# Nanobody variants against a Paenibacillus DUF1330 domain-containing protein

The starting design was a 126-residue nanobody that set all three CDR loops against a largely helix-and-loop surface of a DUF1330 domain-containing protein from Paenibacillus. All structures and binding effects described here were computed, not measured. Numbering is sequential along each chain rather than by an antibody scheme.

Target sequence: MYICFAEYCITPEHRQAYLAYSAQVARQGESAPTIYEGTDQPNVFVELWTAPTEAEAEVIKQERLSEQSPWHRIKEWVEGGEAKVHVWTFRPISSAIPE

Starting design: QVQLQESGGGLVQAGGSLRLSCAASGRTFRTYIMGWYRQAPGKEREFVATIFSRGWAYYADSVKGRFTISRDNAKNTVYLQMNSLKPEDTAVYYCAATGYSEGFSRNVAGLNPDYWGQGTQVTVSS

In CDR1, R30 formed a salt bridge with target E56, and T31 lay against target A55. In CDR2, F52 and S53 met target E63, R54 hydrogen-bonded to target E30, S31 and T50, and W56 sat among target V25, W49, P70 and W71. CDR3 placed Y100 and F104 on the helix around target Q62, while R106, N107 and V108 followed the loop around target Q68.

## 1. A109->L

Predicted binding became much stronger with A109->L in CDR3. Alanine had only grazed target Q68, whereas leucine packed against it. The longer nonpolar side chain probably filled spare room beside the glutamine, whose methylene groups offer a packing surface despite its polar tip. This variant became the parent sequence, the best design so far and the basis for further mutation.

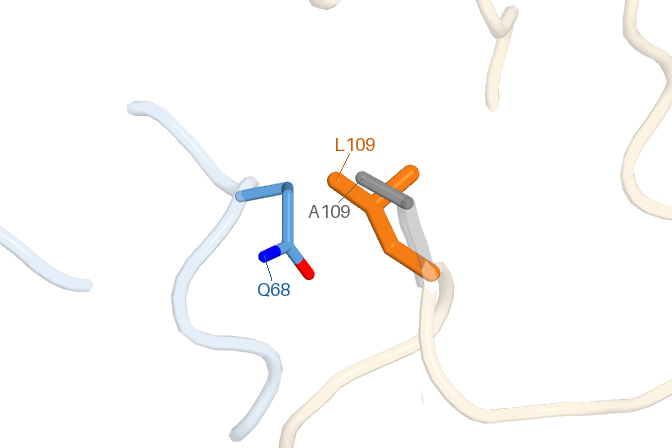
Binder A109->L beside target Q68, with the old side chain gray, the new one orange and the target in blue. Each close-up shows one of several predicted models, with close polar atoms joined by dashes; the text goes by what most predictions agree on, which may be fewer bonds.

## 2. F52->V

The CDR2 mutation F52->V brought a large predicted loss. Phenylalanine had spanned target E63, S66, Q68 and S69, where a helix gives way to a loop. The variant could not be placed reliably, but a short, branched valine would be unlikely to cover the same surface. F52 was retained.

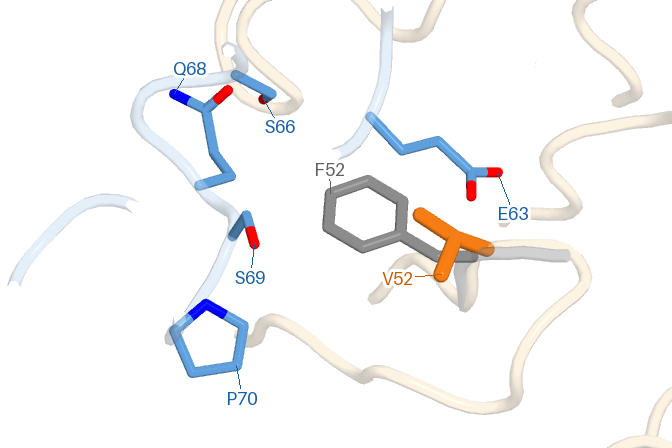
F52->V overlaid on the parent's pose, with target E63, S66, Q68, S69 and P70.

## 3. W56->V

With W56->V in CDR2, the modelled interaction got much weaker. Tryptophan had nestled among target V25, A26, Q28, G29, A32, W49, P70 and W71 and hydrogen-bonded to the V25 backbone. No dependable pose emerged for valine, which offers neither the broad ring nor its hydrogen-bond donor. The parent sequence was unchanged.

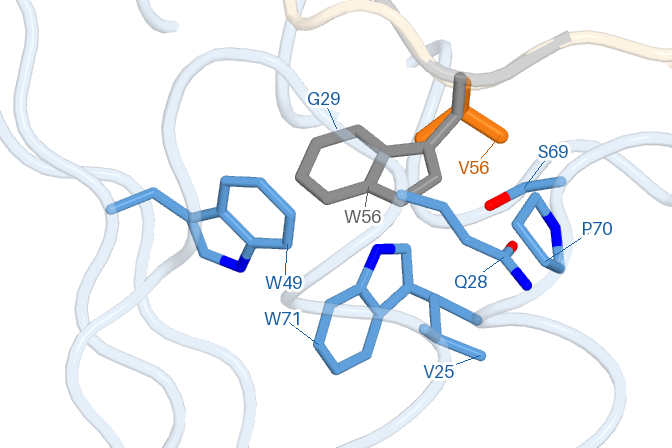
W56->V laid onto the parent's pose, among target residues including V25, W49, P70 and W71.

## 4. V108->L

V108->L in CDR3 came out far behind in the prediction and was dropped. Leucine kept the backbone hydrogen bond to target Q68, but packed against target E63 and S66 instead of Q68.

Contacts shifted elsewhere too. Binder R54 and W56 gained contacts with target E63, and binder R30 with target E56. Meanwhile binder I33 left target E63, F52 left target S69, and R54 lost its backbone bond to target E30. The extra bulk may have pushed the nanobody into a poorer seating.

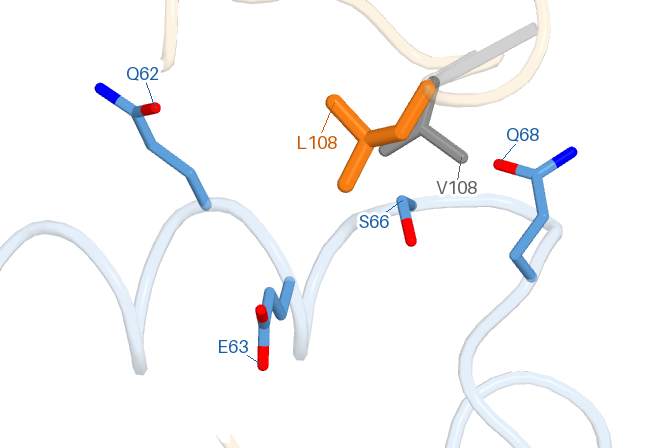
V108->L with target Q62, E63, S66 and Q68.

## 5. W56->L

Predicted binding was far weaker after W56->L, so tryptophan stayed. Its packing around target V25, W49 and W71 gave way to a complex too uncertain to interpret. Leucine is larger than valine and still hydrophobic, which suggests that nonpolar character alone could not replace a flat ring bearing a hydrogen-bond donor.

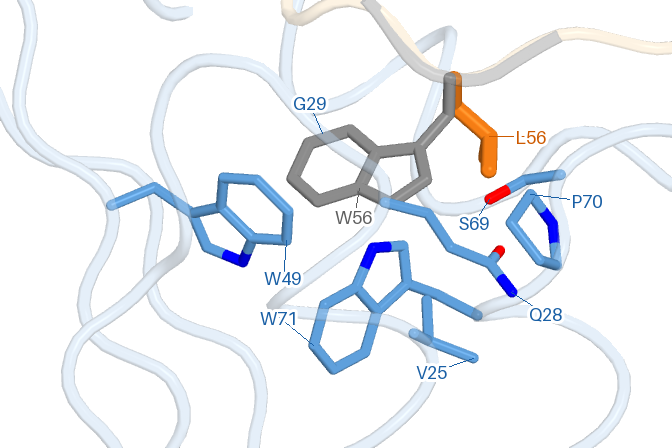
W56->L superimposed on the parent's pose, near target V25, Q28, W49 and W71.

## 6. Y100->H

The CDR3 mutation Y100->H was predicted to be harmless, leaving the design about level with the parent sequence. Tyrosine had lain along target E58, V59 and Q62, while the smaller histidine ring reached only V59. The lost packing apparently mattered little in this background. With no clear advantage, the mutation was not adopted.

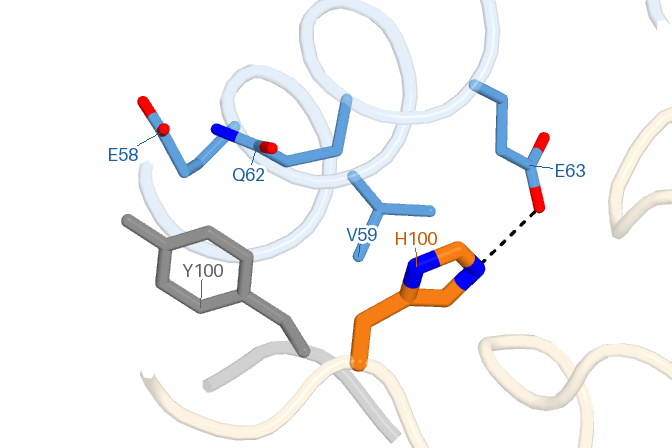
Y100->H beside target E58, V59, Q62 and E63.

## 7. S53->R

A large predicted loss followed S53->R in CDR2. Serine had hydrogen-bonded to target E63 through both its backbone and its hydroxyl. Arginine might seem a natural partner for glutamate, yet the variant had no trustworthy pose. A site suited to a short polar group probably lacked room for it, and serine was kept.

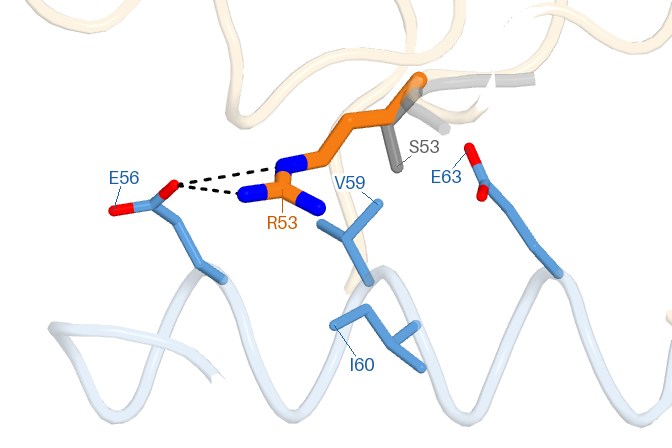
S53->R with target E56, V59, I60 and E63.

## 8. F104->S

F104->S in CDR3 was predicted to be harmful and was set aside. Phenylalanine had rested on target Q62 and L65, whereas serine made no lasting contact. Binder T50 gained a hydrogen bond to target Q68, but binder N107 lost its own. The salt bridge from binder R30 to target E56 and the backbone bond from binder R106 to target E67 also disappeared, suggesting a disturbance well beyond the mutated site.

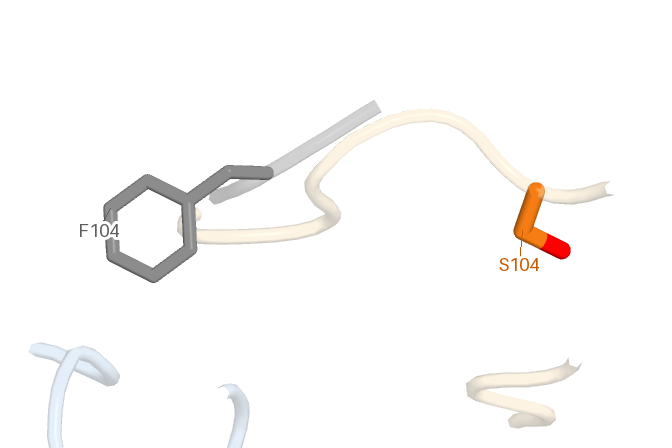
F104->S with the old binder laid onto the new pose and no target residue near enough to draw.

## 9. T31->L

The modelled interaction got stronger with T31->L in CDR1. In the parent sequence, threonine had packed only against target E56, while leucine covered both A55 and E56. A longer aliphatic side chain plausibly suited the alanine methyl and the glutamate's carbon stem on this helix. L31 joined L109 in the parent sequence.

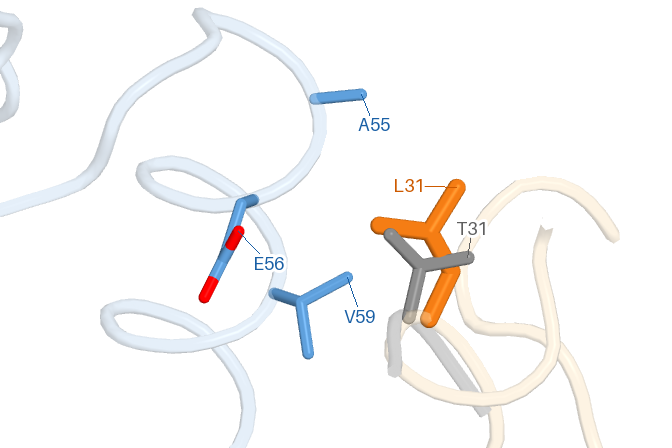
T31->L next to target A55, E56 and V59.

## 10. L109->Y

L109->Y left the design far behind in the prediction. Leucine's packing against target Q68 dwindled to a glancing touch with tyrosine, and a new contact between binder R106 and target L65 did not compensate. The rigid ring seemed unable to settle where leucine had, so L109 remained.

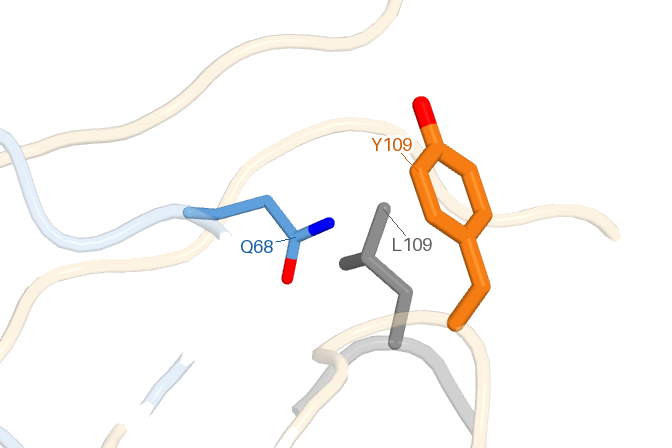
L109->Y alongside target Q68.

## 11. W56->Y

Predicted binding was weaker with W56->Y. Tyrosine preserved much of tryptophan's packing but missed target A26 and A32, and hydrogen-bonded to the backbone of target S31 rather than V25. Binder R54 also stopped packing on target S31, and binder V108 lost its backbone bond to target Q68. The smaller aromatic appeared to be only a partial substitute and was not kept.

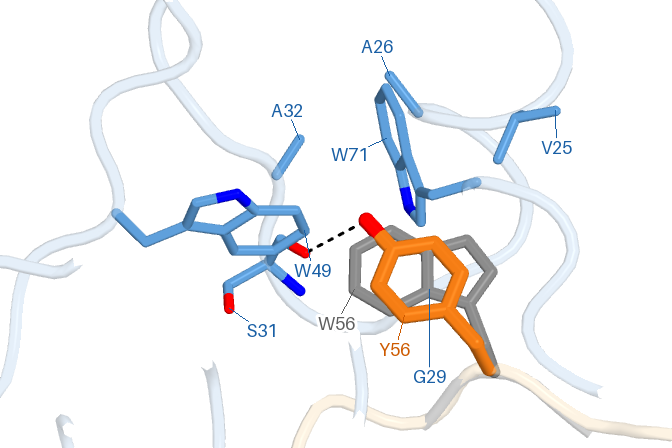
W56->Y among target V25, A26, S31, A32, W49 and W71.

## 12. L31->I

The mutation L31->I produced a predicted loss. Leucine had contacted target A55 and E56, but isoleucine met V59 instead, while binder R106 gained packing on target L65. Since the two side chains are isomers, shape was the likely cause: isoleucine, like the original threonine, branches close to the backbone. Leucine stayed.

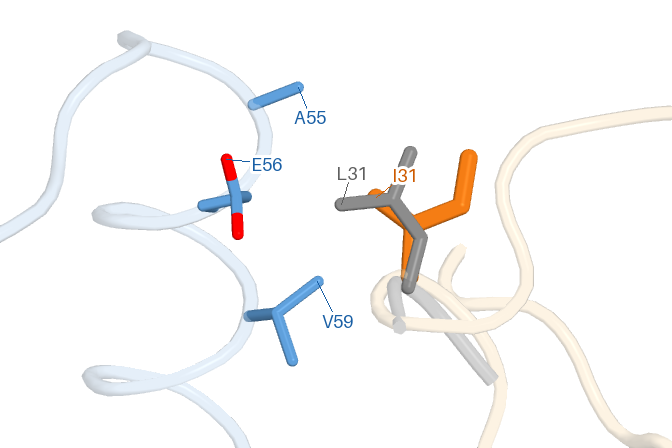
L31->I with target A55, E56 and V59.

## 13. R54->H

R54->H in CDR2 was predicted to be very harmful and was discarded. Arginine had packed against target S31 and I60, made a backbone-to-backbone bond with target E30, and reached the backbone of target T50 with its side chain. The variant's placement was uncertain, but histidine probably lacked the length to bridge these parts of the target.

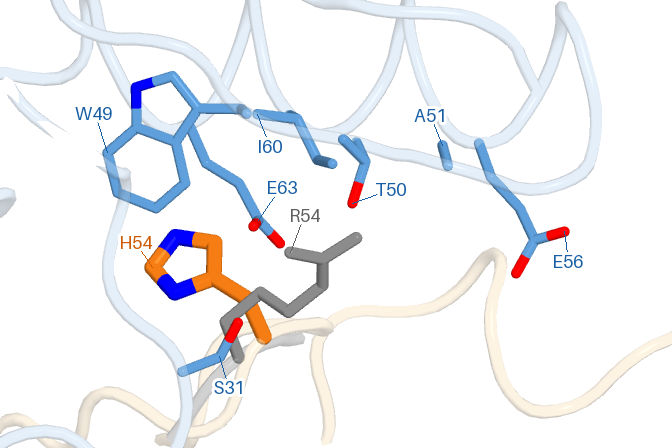
R54->H near target residues including S31, T50, E56 and I60.

## 14. L109->W

The modelled interaction weakened sharply with L109->W. Leucine had fitted against target Q68, whereas tryptophan yielded no reliable arrangement of the complex. Together with alanine and tyrosine, this pointed to a space suited to a medium aliphatic side chain. The parent sequence kept leucine.

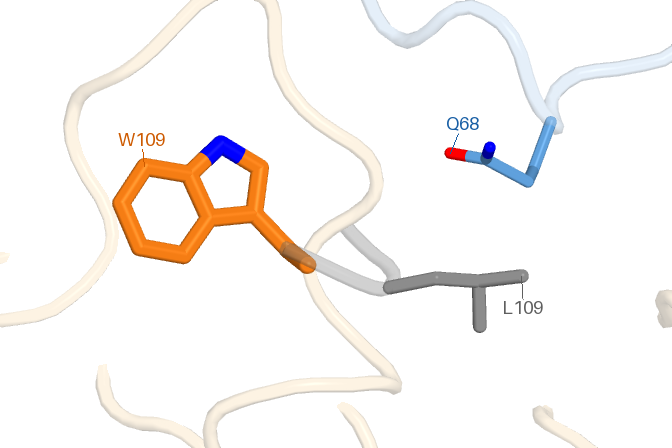
L109->W placed on the parent's pose, beside target Q68.

## 15. F104->Q

F104->Q came out ahead in the prediction. Phenylalanine had packed against target Q62, and glutamine only brushed it, so the contacts did not explain the gain. A long polar side chain may suit a partly exposed position, although the loss with serine argued against polarity alone. Q104 was carried forward with L31 and L109.

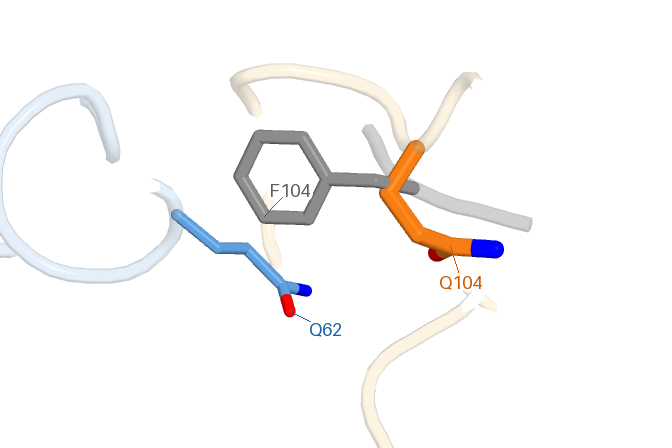
F104->Q beside target Q62.

## 16. R54->L

Predicted binding fell steeply with R54->L, and arginine was retained. Leucine kept the backbone bond to target E30 and the packing on I60, and added contacts with target W49 and E63. It could not, however, reproduce arginine's side-chain hydrogen bonds to the target backbone at S31 and T50.

Nearby, binder S53 lost a hydrogen bond to target E63, W56 lost its bond to target V25, and F52 left target S69. Binder W56 and Y58 gained other contacts, but these apparently could not replace the polar network around CDR2.

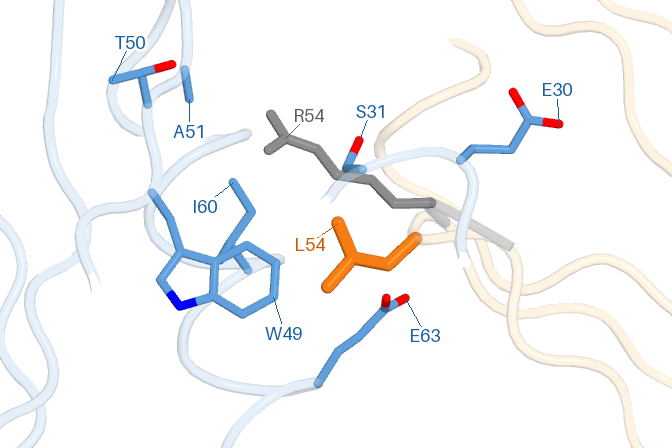
R54->L among target E30, S31, W49, T50, I60 and E63.

## 17. A57->W

A57->W in CDR2 gave a predicted loss. Alanine had made no persistent contact with the target, while tryptophan reached target Q28. That added contact did not account for the result, though a bulky ring next to binder W56 may have strained the loop. Alanine stayed.

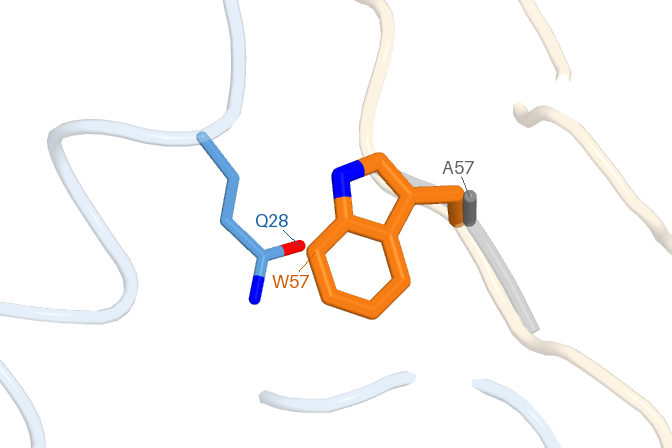
A57->W next to target Q28.

## 18. Y100->H

Made in the parent sequence that now carried L31 and Q104, Y100->H came out far behind in the prediction and was not adopted. Histidine again kept target V59 and gave up packing on E58 and Q62, this time hydrogen-bonding to Q62. Binder R54 gained a salt bridge with target E56, and binder V108 met target Q62.

These contacts did not clearly explain the contrast with trial 6. Tyrosine's packing on target Q62 may have mattered more once F104 was gone, but position 31 had also changed, so neither difference could be singled out.

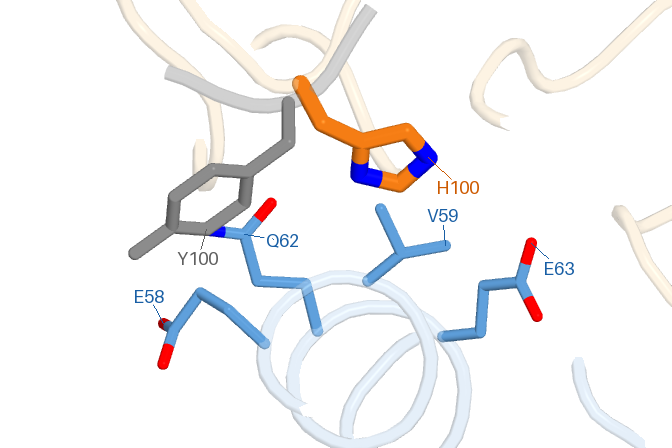
Y100->H with target E58, V59, Q62 and E63.

## 19. W56->Y

Repeated with Q104 present, W56->Y again weakened the modelled interaction. As before, tyrosine missed target A26 and A32 and moved its hydrogen bond from the V25 backbone to that of S31. Binder R54 lost its packing on target S31 and its bond to that backbone, gaining a bond to the S31 side chain and a salt bridge with target E56. Tyrosine may thus have competed with the arginine while filling the pocket less fully. W56 was kept.

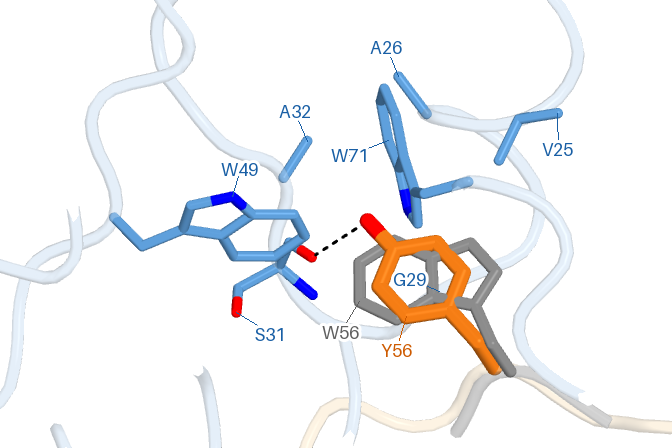
W56->Y with target V25, A26, G29, S31, A32, W49 and W71.

## The final design

The best design overall was the trial 15 variant, combining T31->L, F104->Q and A109->L. Its predicted binding was much stronger than that of the starting design, and its interface was modelled with moderate confidence. In that final model, binder L31 rested on target E56 and V59, so its earlier contact with A55 was not a fixed feature.

Final sequence: QVQLQESGGGLVQAGGSLRLSCAASGRTFRLYIMGWYRQAPGKEREFVATIFSRGWAYYADSVKGRFTISRDNAKNTVYLQMNSLKPEDTAVYYCAATGYSEGQSRNVLGLNPDYWGQGTQVTVSS

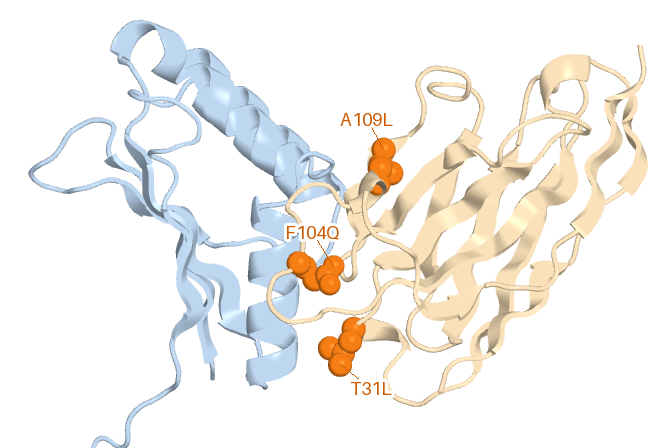
The whole final complex, with the target pale blue, the binder pale orange and the side chains from T31->L, F104->Q and A109->L as orange spheres.

## What this target wants from a binder

The predictions favored an interface anchored by CDR2. They preferred tryptophan at binder position 56 for the pocket around target V25, W49 and W71, and phenylalanine at 52 across target E63, S66, Q68 and S69. A small hydrogen-bonding serine at 53 suited target E63, and arginine at 54 supplied long-reaching donors for the target backbone.

Around that core, the predictions favored leucine at binder position 31 against the helix bearing target E56, and valine at 108 with leucine at 109 beside target Q68. Glutamine ranked best of the residues tried at 104 despite making little contact, and tyrosine was the safer choice at 100. Binder R30 and R106 formed modelled salt bridges with target E56 and E82, respectively, but neither was tested by mutation.

The computed results argued against shrinking binder positions 52, 54 or 56, adding bulk at 53, 57 or 108, and placing aromatics at 109, isoleucine at 31 or serine at 104. Extra contacts often accompanied a predicted loss, and a mutation predicted to be harmless in one parent sequence could be costly in another.